# A nanobody interface on a Komagataeibacter UPF0102 protein

The target was the UPF0102 protein GLUCOINTEAF2_0202038 from Komagataeibacter. Its site comprised one face of a helix, with neighbouring loops and a strand. All structures and binding effects described here were predicted computationally, and none was measured.

Target sequence: MTQQDARPAQTGRQRRGRRAFSDGMAAERLAIADLQARGWRVLLHRARTRWGEVDIVALRAGCLMFAEIKARPSLLAAGEAIRPSQVARIMNAAQFLCAANPDWAYDSIRFDVGAVLPGNVVEWIPDAFRQY

Starting nanobody sequence: QVQLQESGGGLVQPGGSLRLSCAASGSNISKYYFGWYRQDPGKGRELVALIFAGGAIYYAGSVKGRFTISRDNAKNTVYLEMSSLKPEDTAVYYCNAIRISGGSGVRSFWGQGTQVTVSS

Co-folded model of the target and the binder:
């Protein structure tokens, strides 16, 4: 049961799949540009693993960041879009990606949410979730 | 800080078995992810097996079905049981502990390695 089942994404599939895909790519591109402007080196974009996908993996000054990008009307809405089951998948994917890339040089790891808001504004929720 | 000490390597004939141990000290390992890696001279380290903090396990295709990773939190130790060993399993084997959580600090620790040689 803890298997996931909080409000599974079932709720949402109202499908705008093609449109959501297109919006997601545009949002991710803006987030990447914003990270690069802030000195982050983007290591991976849409990193797929058998446990899930991570939107962006980036490194700056020894901090390895795993970011999920949400295009939403507000920062609050972007933060609320992350569900517990997605957190679990992102954490497992991150574990594998770190193990598969032992040459990545970092002292700390952080999980961030990047919000792409109206007007192509990118804002960040740093350290948005953690593993207990 | 976590310190790791590998042991259990050695010379074994093809088809044989070995059990590698990775003893941890300096911290409780229950929140750490552990990987076993192997390395040929002049090459990068290959991930062989990984045990996640939540208990999920990964094996590289080349060892799946022959190797078993496990952990014993009470003994602060991680194991790699290797069976049906082949000459191509010959390598230095390293244990790596990693902790993935938000915040600062060192998150990855390596042991010094143990040699496994499979030869007739």
């Amino acid at each position: 049961m803890t298997q996931q089942d909080a409000r599974p994404a079932q709720t949402g599939r109202q499908r705008r799949g093609r449109r959501a895909f297109s919006d997601g790519m545009a949002a991710e591109r803006l987030a990447i540009a914003d990270l690069q402007a802030r000195g982050w080196r983007v290591l991976l974009h849409r990193a797929r693993t058998r446990w899930g996908e991570v939107d962006i993996v980036a490194l700056r000054a020894g901090c390895l960041m795993f970011a999920e990008i949400k295009a939403r009307p507000s920062l609050l809405a972007a933060g609320e879009a992350i569900r517990p089951s997605q957190v679990a998948r992102i954490m497992n994917a991150a574990q594998f990606l770190c193990a598969a890339n032992p040459d990545w040089a970092y002292d700390s790891i952080r999980f961030d949410v990047g919000a792409v808001l109206p007007g192509n504004v990118v804002e960040w929720i740093p350290d948005a979730f953690r593993q207990y | 800080q976590v310190q790791l000490q590998e042991s259990g390597g050695g010379l074994v004939q093809p088809g044989g078995s070995l059990r590698l141990s990775c003893a941890a000290s300096g911290s409780n390992i229950s929140k750490y992810y552990f990987g076993w890696y192997r390395q040929d001279p002049g090459k990068g380290r290959e991930l062989v097996a990984l045990i996640f903090a939540g208990g999920a396990i990964y094996y590289a295709g080349s060892v799946k079905g022959r190797f078993t990773i496990s952990r014993d939190n009470a003994k602060n130790t991680v194991y790699l049981e290797m069976s049906s060993l082949k000459p191509e399993d010959t390598a230095v084997y390293y244990c790596n502990a990693i902790r993935i959580s938000g915040g600062s600090g060192v998150r990855s620790f390596w042991g010094q390695g143990t040699q496994v040689t499979v030869s007739s």

Residues are numbered sequentially along each chain, not by an antibody scheme. Initially, the binder's Tyr33 in CDR1 hydrogen-bonded to target Gln95. In CDR2, Leu50, Phe52 and Tyr58 covered the target helix and the loop bearing Arg50 and Trp51, while Ile100 in CDR3 bridged helix and strand. Framework residues Tyr37, Leu47 and Trp110 gathered around target Ala99 and Pro102. Each round altered the best design so far, called the template, and was compared with it.

## CDR3 and the face of the helix

Round 1 introduced G103A, which left the ranking essentially unchanged. Binder Gly103 had only grazed target Ser108, Ile109 and Asp127, and alanine found no lasting contact, suggesting a peripheral position. The starting design remained the template.

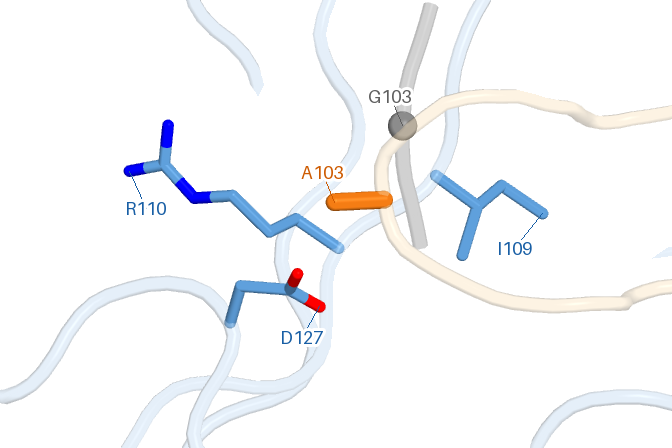
G103A near target Ile109, Arg110 and Asp127, with the old side chain gray, the new one orange and target residues blue. Dashes in these pictures mark polar contacts in a single prediction; the text follows the consensus of the predictions, so the two can differ.

In round 2, L50Y ranked lower. Binder Leu50 had rested against target Ala99, whereas the tyrosine variant could not be placed reliably. The larger ring may have crowded the helix, but no dependable contacts were available to show this.

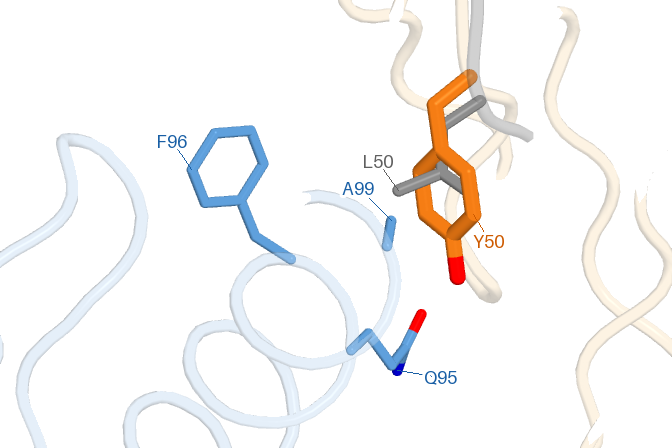
L50Y beside target Gln95, Phe96 and Ala99.

I98K, in round 3, gave a large predicted gain and became the template. Isoleucine had scarcely reached target Cys98 and Tyr106, but lysine packed against that cysteine. Binder Phe52 and Ile100 also gained target Phe96 and Gln131, respectively, although Ile100 left the cysteine, and the binder's Ala53 backbone hydrogen-bonded to target Gln95. Lysine's long, unbranched chain plausibly supplied reach while letting its neighbours settle.

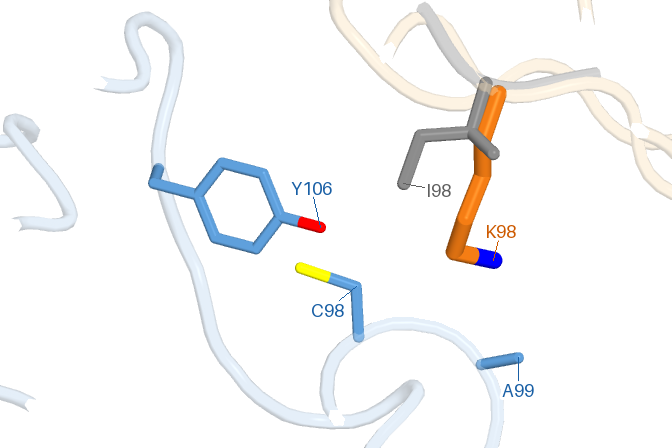
I98K with target Cys98, Ala99 and Tyr106.

Round 4 tested L50G, and predicted affinity was far lower. Glycine gave up leucine's packing against target Phe96 and Ala99, and binder Lys98 lost target Cys98. Together with the tyrosine result, this suggested that the hydrophobic patch suited a medium-sized side chain.

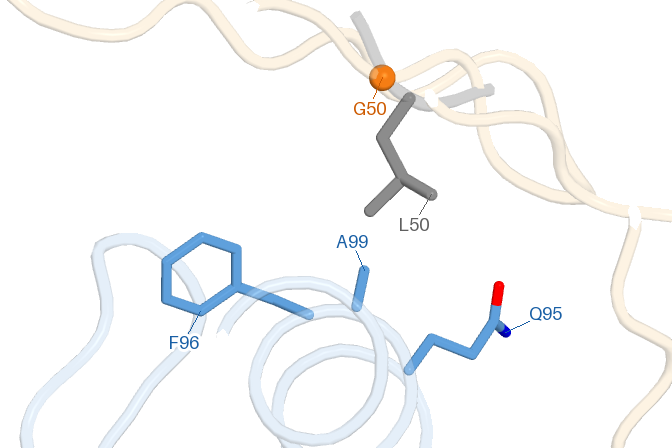
L50G opposite target Gln95, Phe96 and Ala99.

## CDR1 and CDR2 around target Gln95

Y33L+L50I ranked far lower in round 5. Binder Leu33 still touched target Gln95 but lacked tyrosine's hydrogen bond to its backbone. Binder Ile50 retained target Phe96 and Ala99, while binder Phe52 lost target Asn92 and Gln95. Either the missing ring or isoleucine's branching near the backbone could have been responsible.

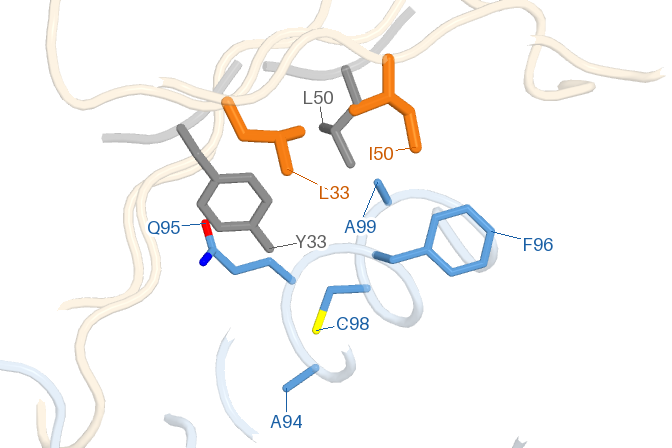
Y33L+L50I along target Gln95, Phe96, Cys98 and Ala99.

Round 6, Y33H+A53V, brought a large predicted loss. Histidine still packed against and hydrogen-bonded to target Gln95, but binder Val53 lost alanine's backbone bond to that residue. Farther away, the bond between binder Gly105 and target Asp107 disappeared. The effects of the two changes could not be separated.

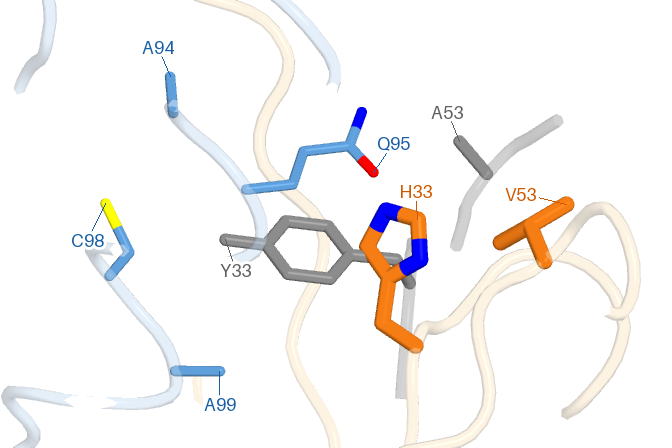
Y33H+A53V near target Ala94, Gln95, Cys98 and Ala99.

## CDR3 along the target strand and loops

With S101A in round 7, predicted affinity stayed about level, and the template was kept. The backbone hydrogen bond from binder Ser101 to target Gln131 gave way to marginal contact. A new backbone bond between binder Gly103 and target Ile109 may have compensated.

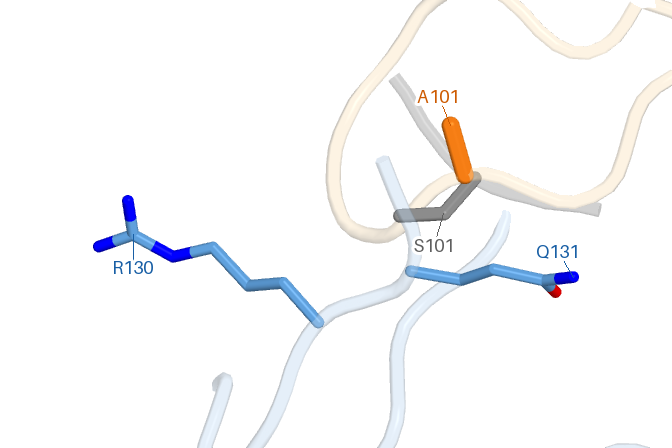
S101A beside target Arg130 and Gln131.

Round 8 combined K98W+S101T and ranked far lower. Tryptophan packed against target Gln95, Cys98 and Ile109 and hydrogen-bonded to target Tyr106, where lysine had packed only against the cysteine. However, threonine lost serine's bond to target Gln131, and binder Ala53 and Gly105 lost their backbone bonds too. The bulky indole may have displaced its neighbours, although threonine could have shared the blame.

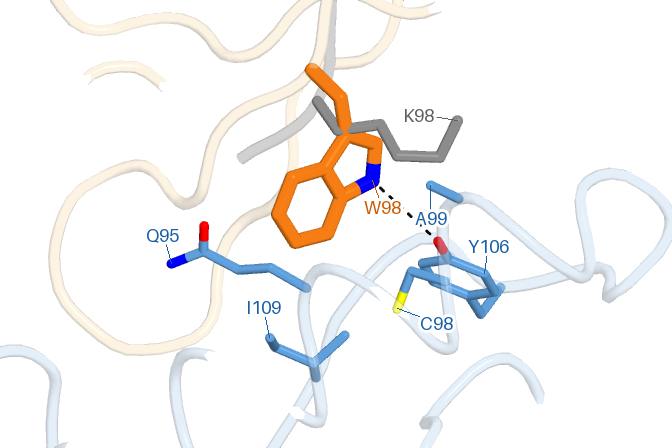
K98W among target Gln95, Cys98, Tyr106 and Ile109.

A predicted loss followed R107D in round 9. The binder's arginine had lain along target Tyr106, Asp107 and Ser108, whereas aspartate held no stable contact. Its shorter chain probably could not span this surface, and its negative charge may have been repelled by the target's Asp107.

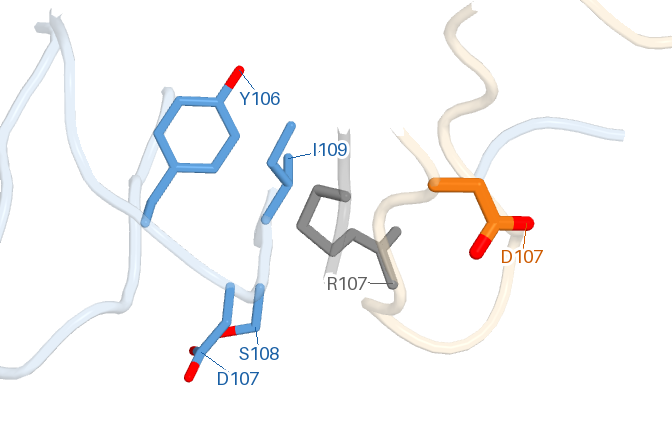
R107D facing target Tyr106, Asp107, Ser108 and Ile109.

In round 10, G105Q lowered predicted affinity. Binder Gly105 had paired its backbone with that of target Asp107. Glutamine only brushed this residue, and the bond passed to binder Val106. Glycine permits backbone angles that other residues disfavor, which may have mattered in this loop.

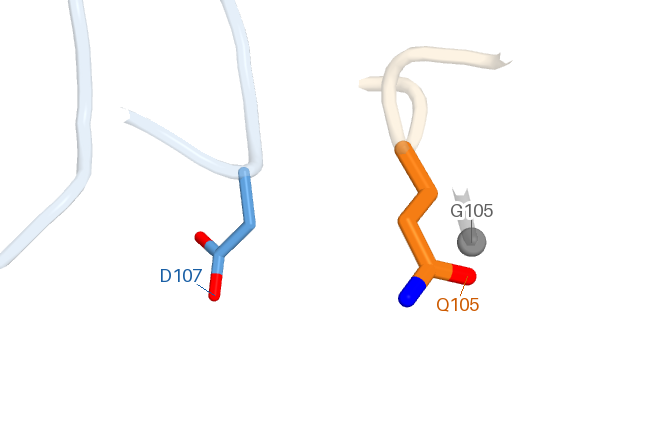
G105Q near target Asp107, with the old binder superimposed on the new pose.

## The CDR2 and CDR3 flanks

F52S, the change in round 11, produced a large predicted loss. Phenylalanine had covered target Trp51, Asn92, Gln95 and Phe96, and the serine variant yielded no trustworthy binding geometry. A small polar side chain presumably could not cover this partly aromatic surface.

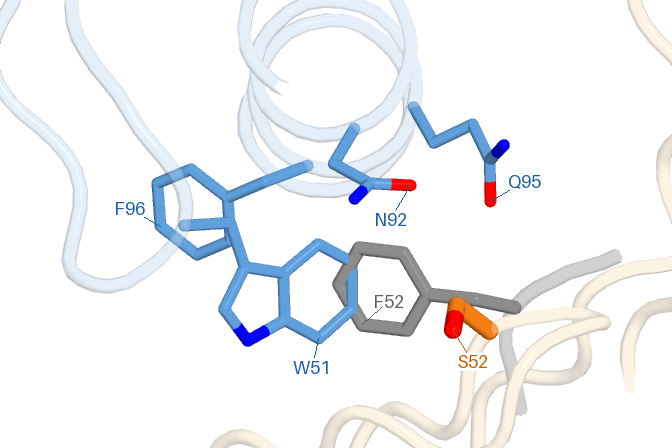
F52S with target Trp51, Asn92, Gln95 and Phe96.

Round 12 tried G105Y, which ranked lower. Tyrosine merely skimmed target Asp107 and Ser108, and glycine's backbone bond was lost. That two dissimilar replacements both broke this bond supported a role for glycine's small size or flexibility.

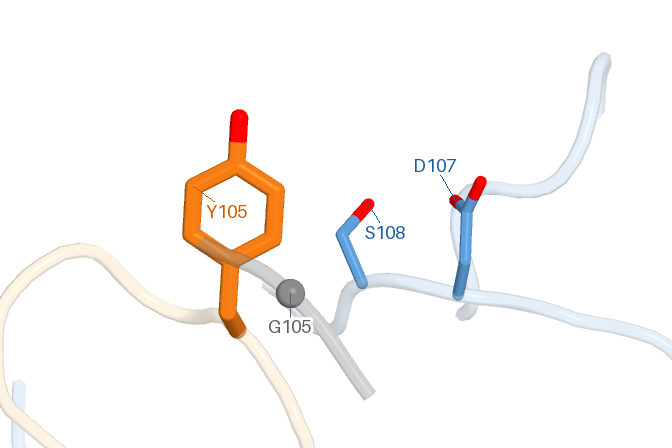
G105Y near target Asp107 and Ser108, with the old binder superimposed on the new pose.

For I100R+R107Y in round 13, predicted affinity was far lower. Binder Ile100 had packed against target Gln95, Phe111 and Gln131, whereas arginine reached only target Ile109. Binder Tyr107 retained none of its predecessor's contacts. Placing charge in a partly hydrophobic patch and vacating the adjacent loop were both plausible costs.

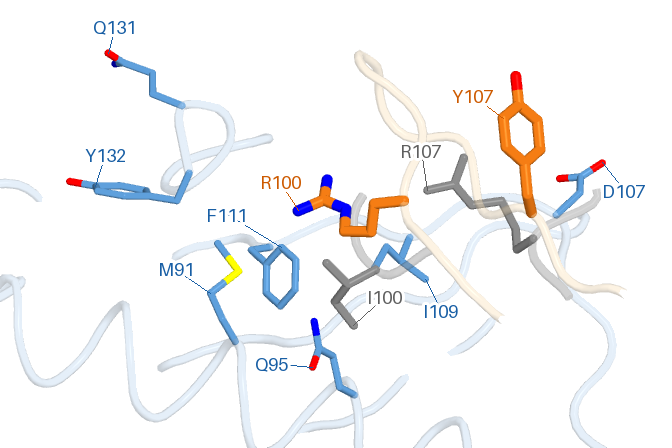
I100R+R107Y with target Gln95, Asp107, Ile109, Phe111 and Gln131.

## The surface around target Gln95 and Gln131

Round 14 introduced Y33F, which ranked higher and joined I98K in the template. Removing the hydroxyl ended the hydrogen bond to the target's Gln95 backbone, but the ring kept its packing there and added target Cys98. Nonpolar contact apparently outweighed the bond. The earlier leucine and histidine variants were compatible with a preference for a benzene ring, though neither had been tested alone.

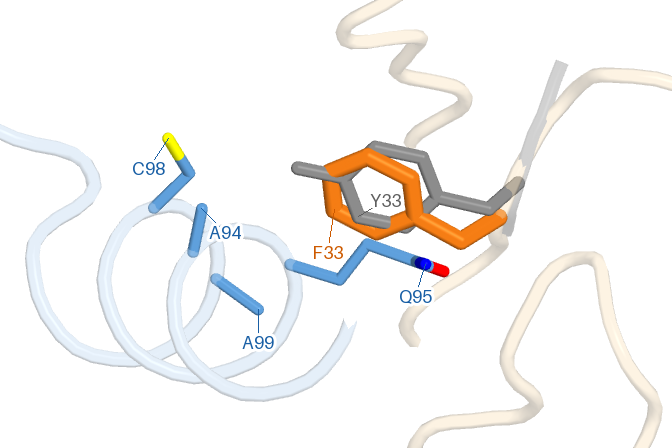
Y33F against target Ala94, Gln95, Cys98 and Ala99.

S101L gave a predicted loss in round 15. In this template serine only grazed target Gln131, and leucine did no more, so the local contacts explained little. The backbone bond from binder Gly105 to target Asp107 vanished, suggesting that the added bulk disturbed CDR3.

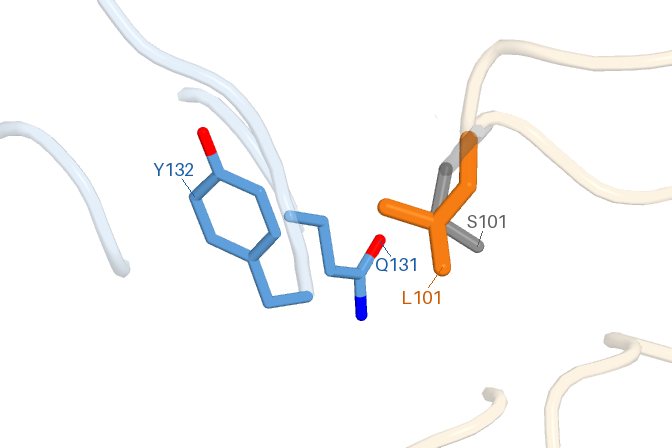
S101L beside target Gln131 and Tyr132.

In round 16, F52L+A53S raised predicted affinity, and both changes were carried forward. Leucine kept phenylalanine's contacts with target Trp51, Asn92 and Gln95 but not Phe96. Serine preserved the backbone bond to target Gln95 and added hydrogen bonds to target Gln95 and Gln131. Binder Ala56 replaced binder Tyr58 against target Trp51, and the binder's Ile57 backbone bonded to target Arg50. The new polar contacts offered a plausible explanation, but neither change was isolated.

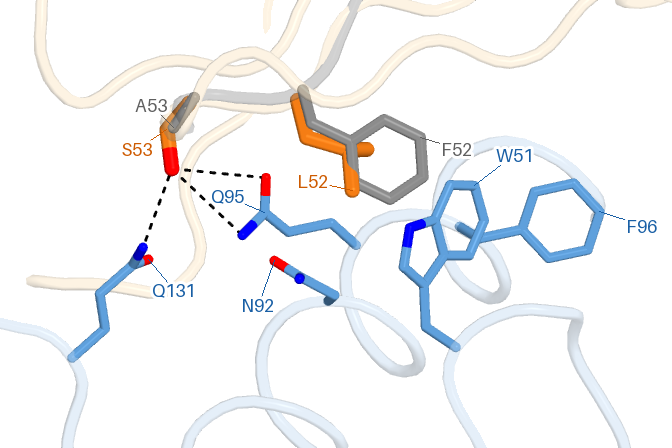
F52L+A53S with target Trp51, Asn92, Gln95, Phe96 and Gln131.

## The interface as a whole

The best design carried Y33F+F52L+A53S+I98K. It ranked far higher than the starting nanobody, and its interface was predicted with confidence.

Final nanobody sequence: QVQLQESGGGLVQPGGSLRLSCAASGSNISKYFFGWYRQDPGKGRELVALILSGGAIYYAGSVKGRFTISRDNAKNTVYLEMSSLKPEDTAVYYCNAKRISGGSGVRSFWGQGTQVTVSS

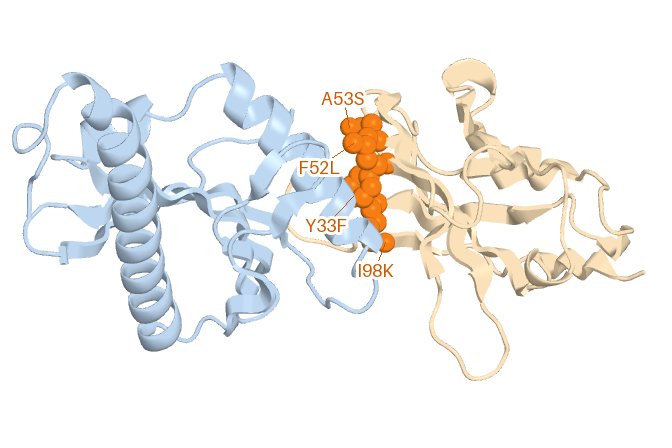
The final complex, with the target pale blue, the binder pale orange and side chains differing from the start as orange spheres.

The predictions favored fitted, largely nonpolar packing along the target helix. On the binder, this meant phenylalanine at 33, medium-sized leucine at 50, a substantial hydrophobic residue at 52, slender lysine at 98 and isoleucine at 100. Leucine served at 52 when paired with Ser53, whose small polar side chain bridged target Gln95 and Gln131. Binder Gly105 and Arg107 held the region around target Asp107, while the framework contacts with target Ala99 and Pro102 were present in the final design but never varied.

The predictions disfavored glycine or tyrosine at binder position 50, serine at 52, leucine at 101, larger side chains at 105 and negative charge at 107. Tryptophan at 98 and arginine at 100 were also suspect, although both appeared only in paired changes. Overall, the favored designs added contacts around the helix while keeping the backbone pairing between CDR3 and target Asp107.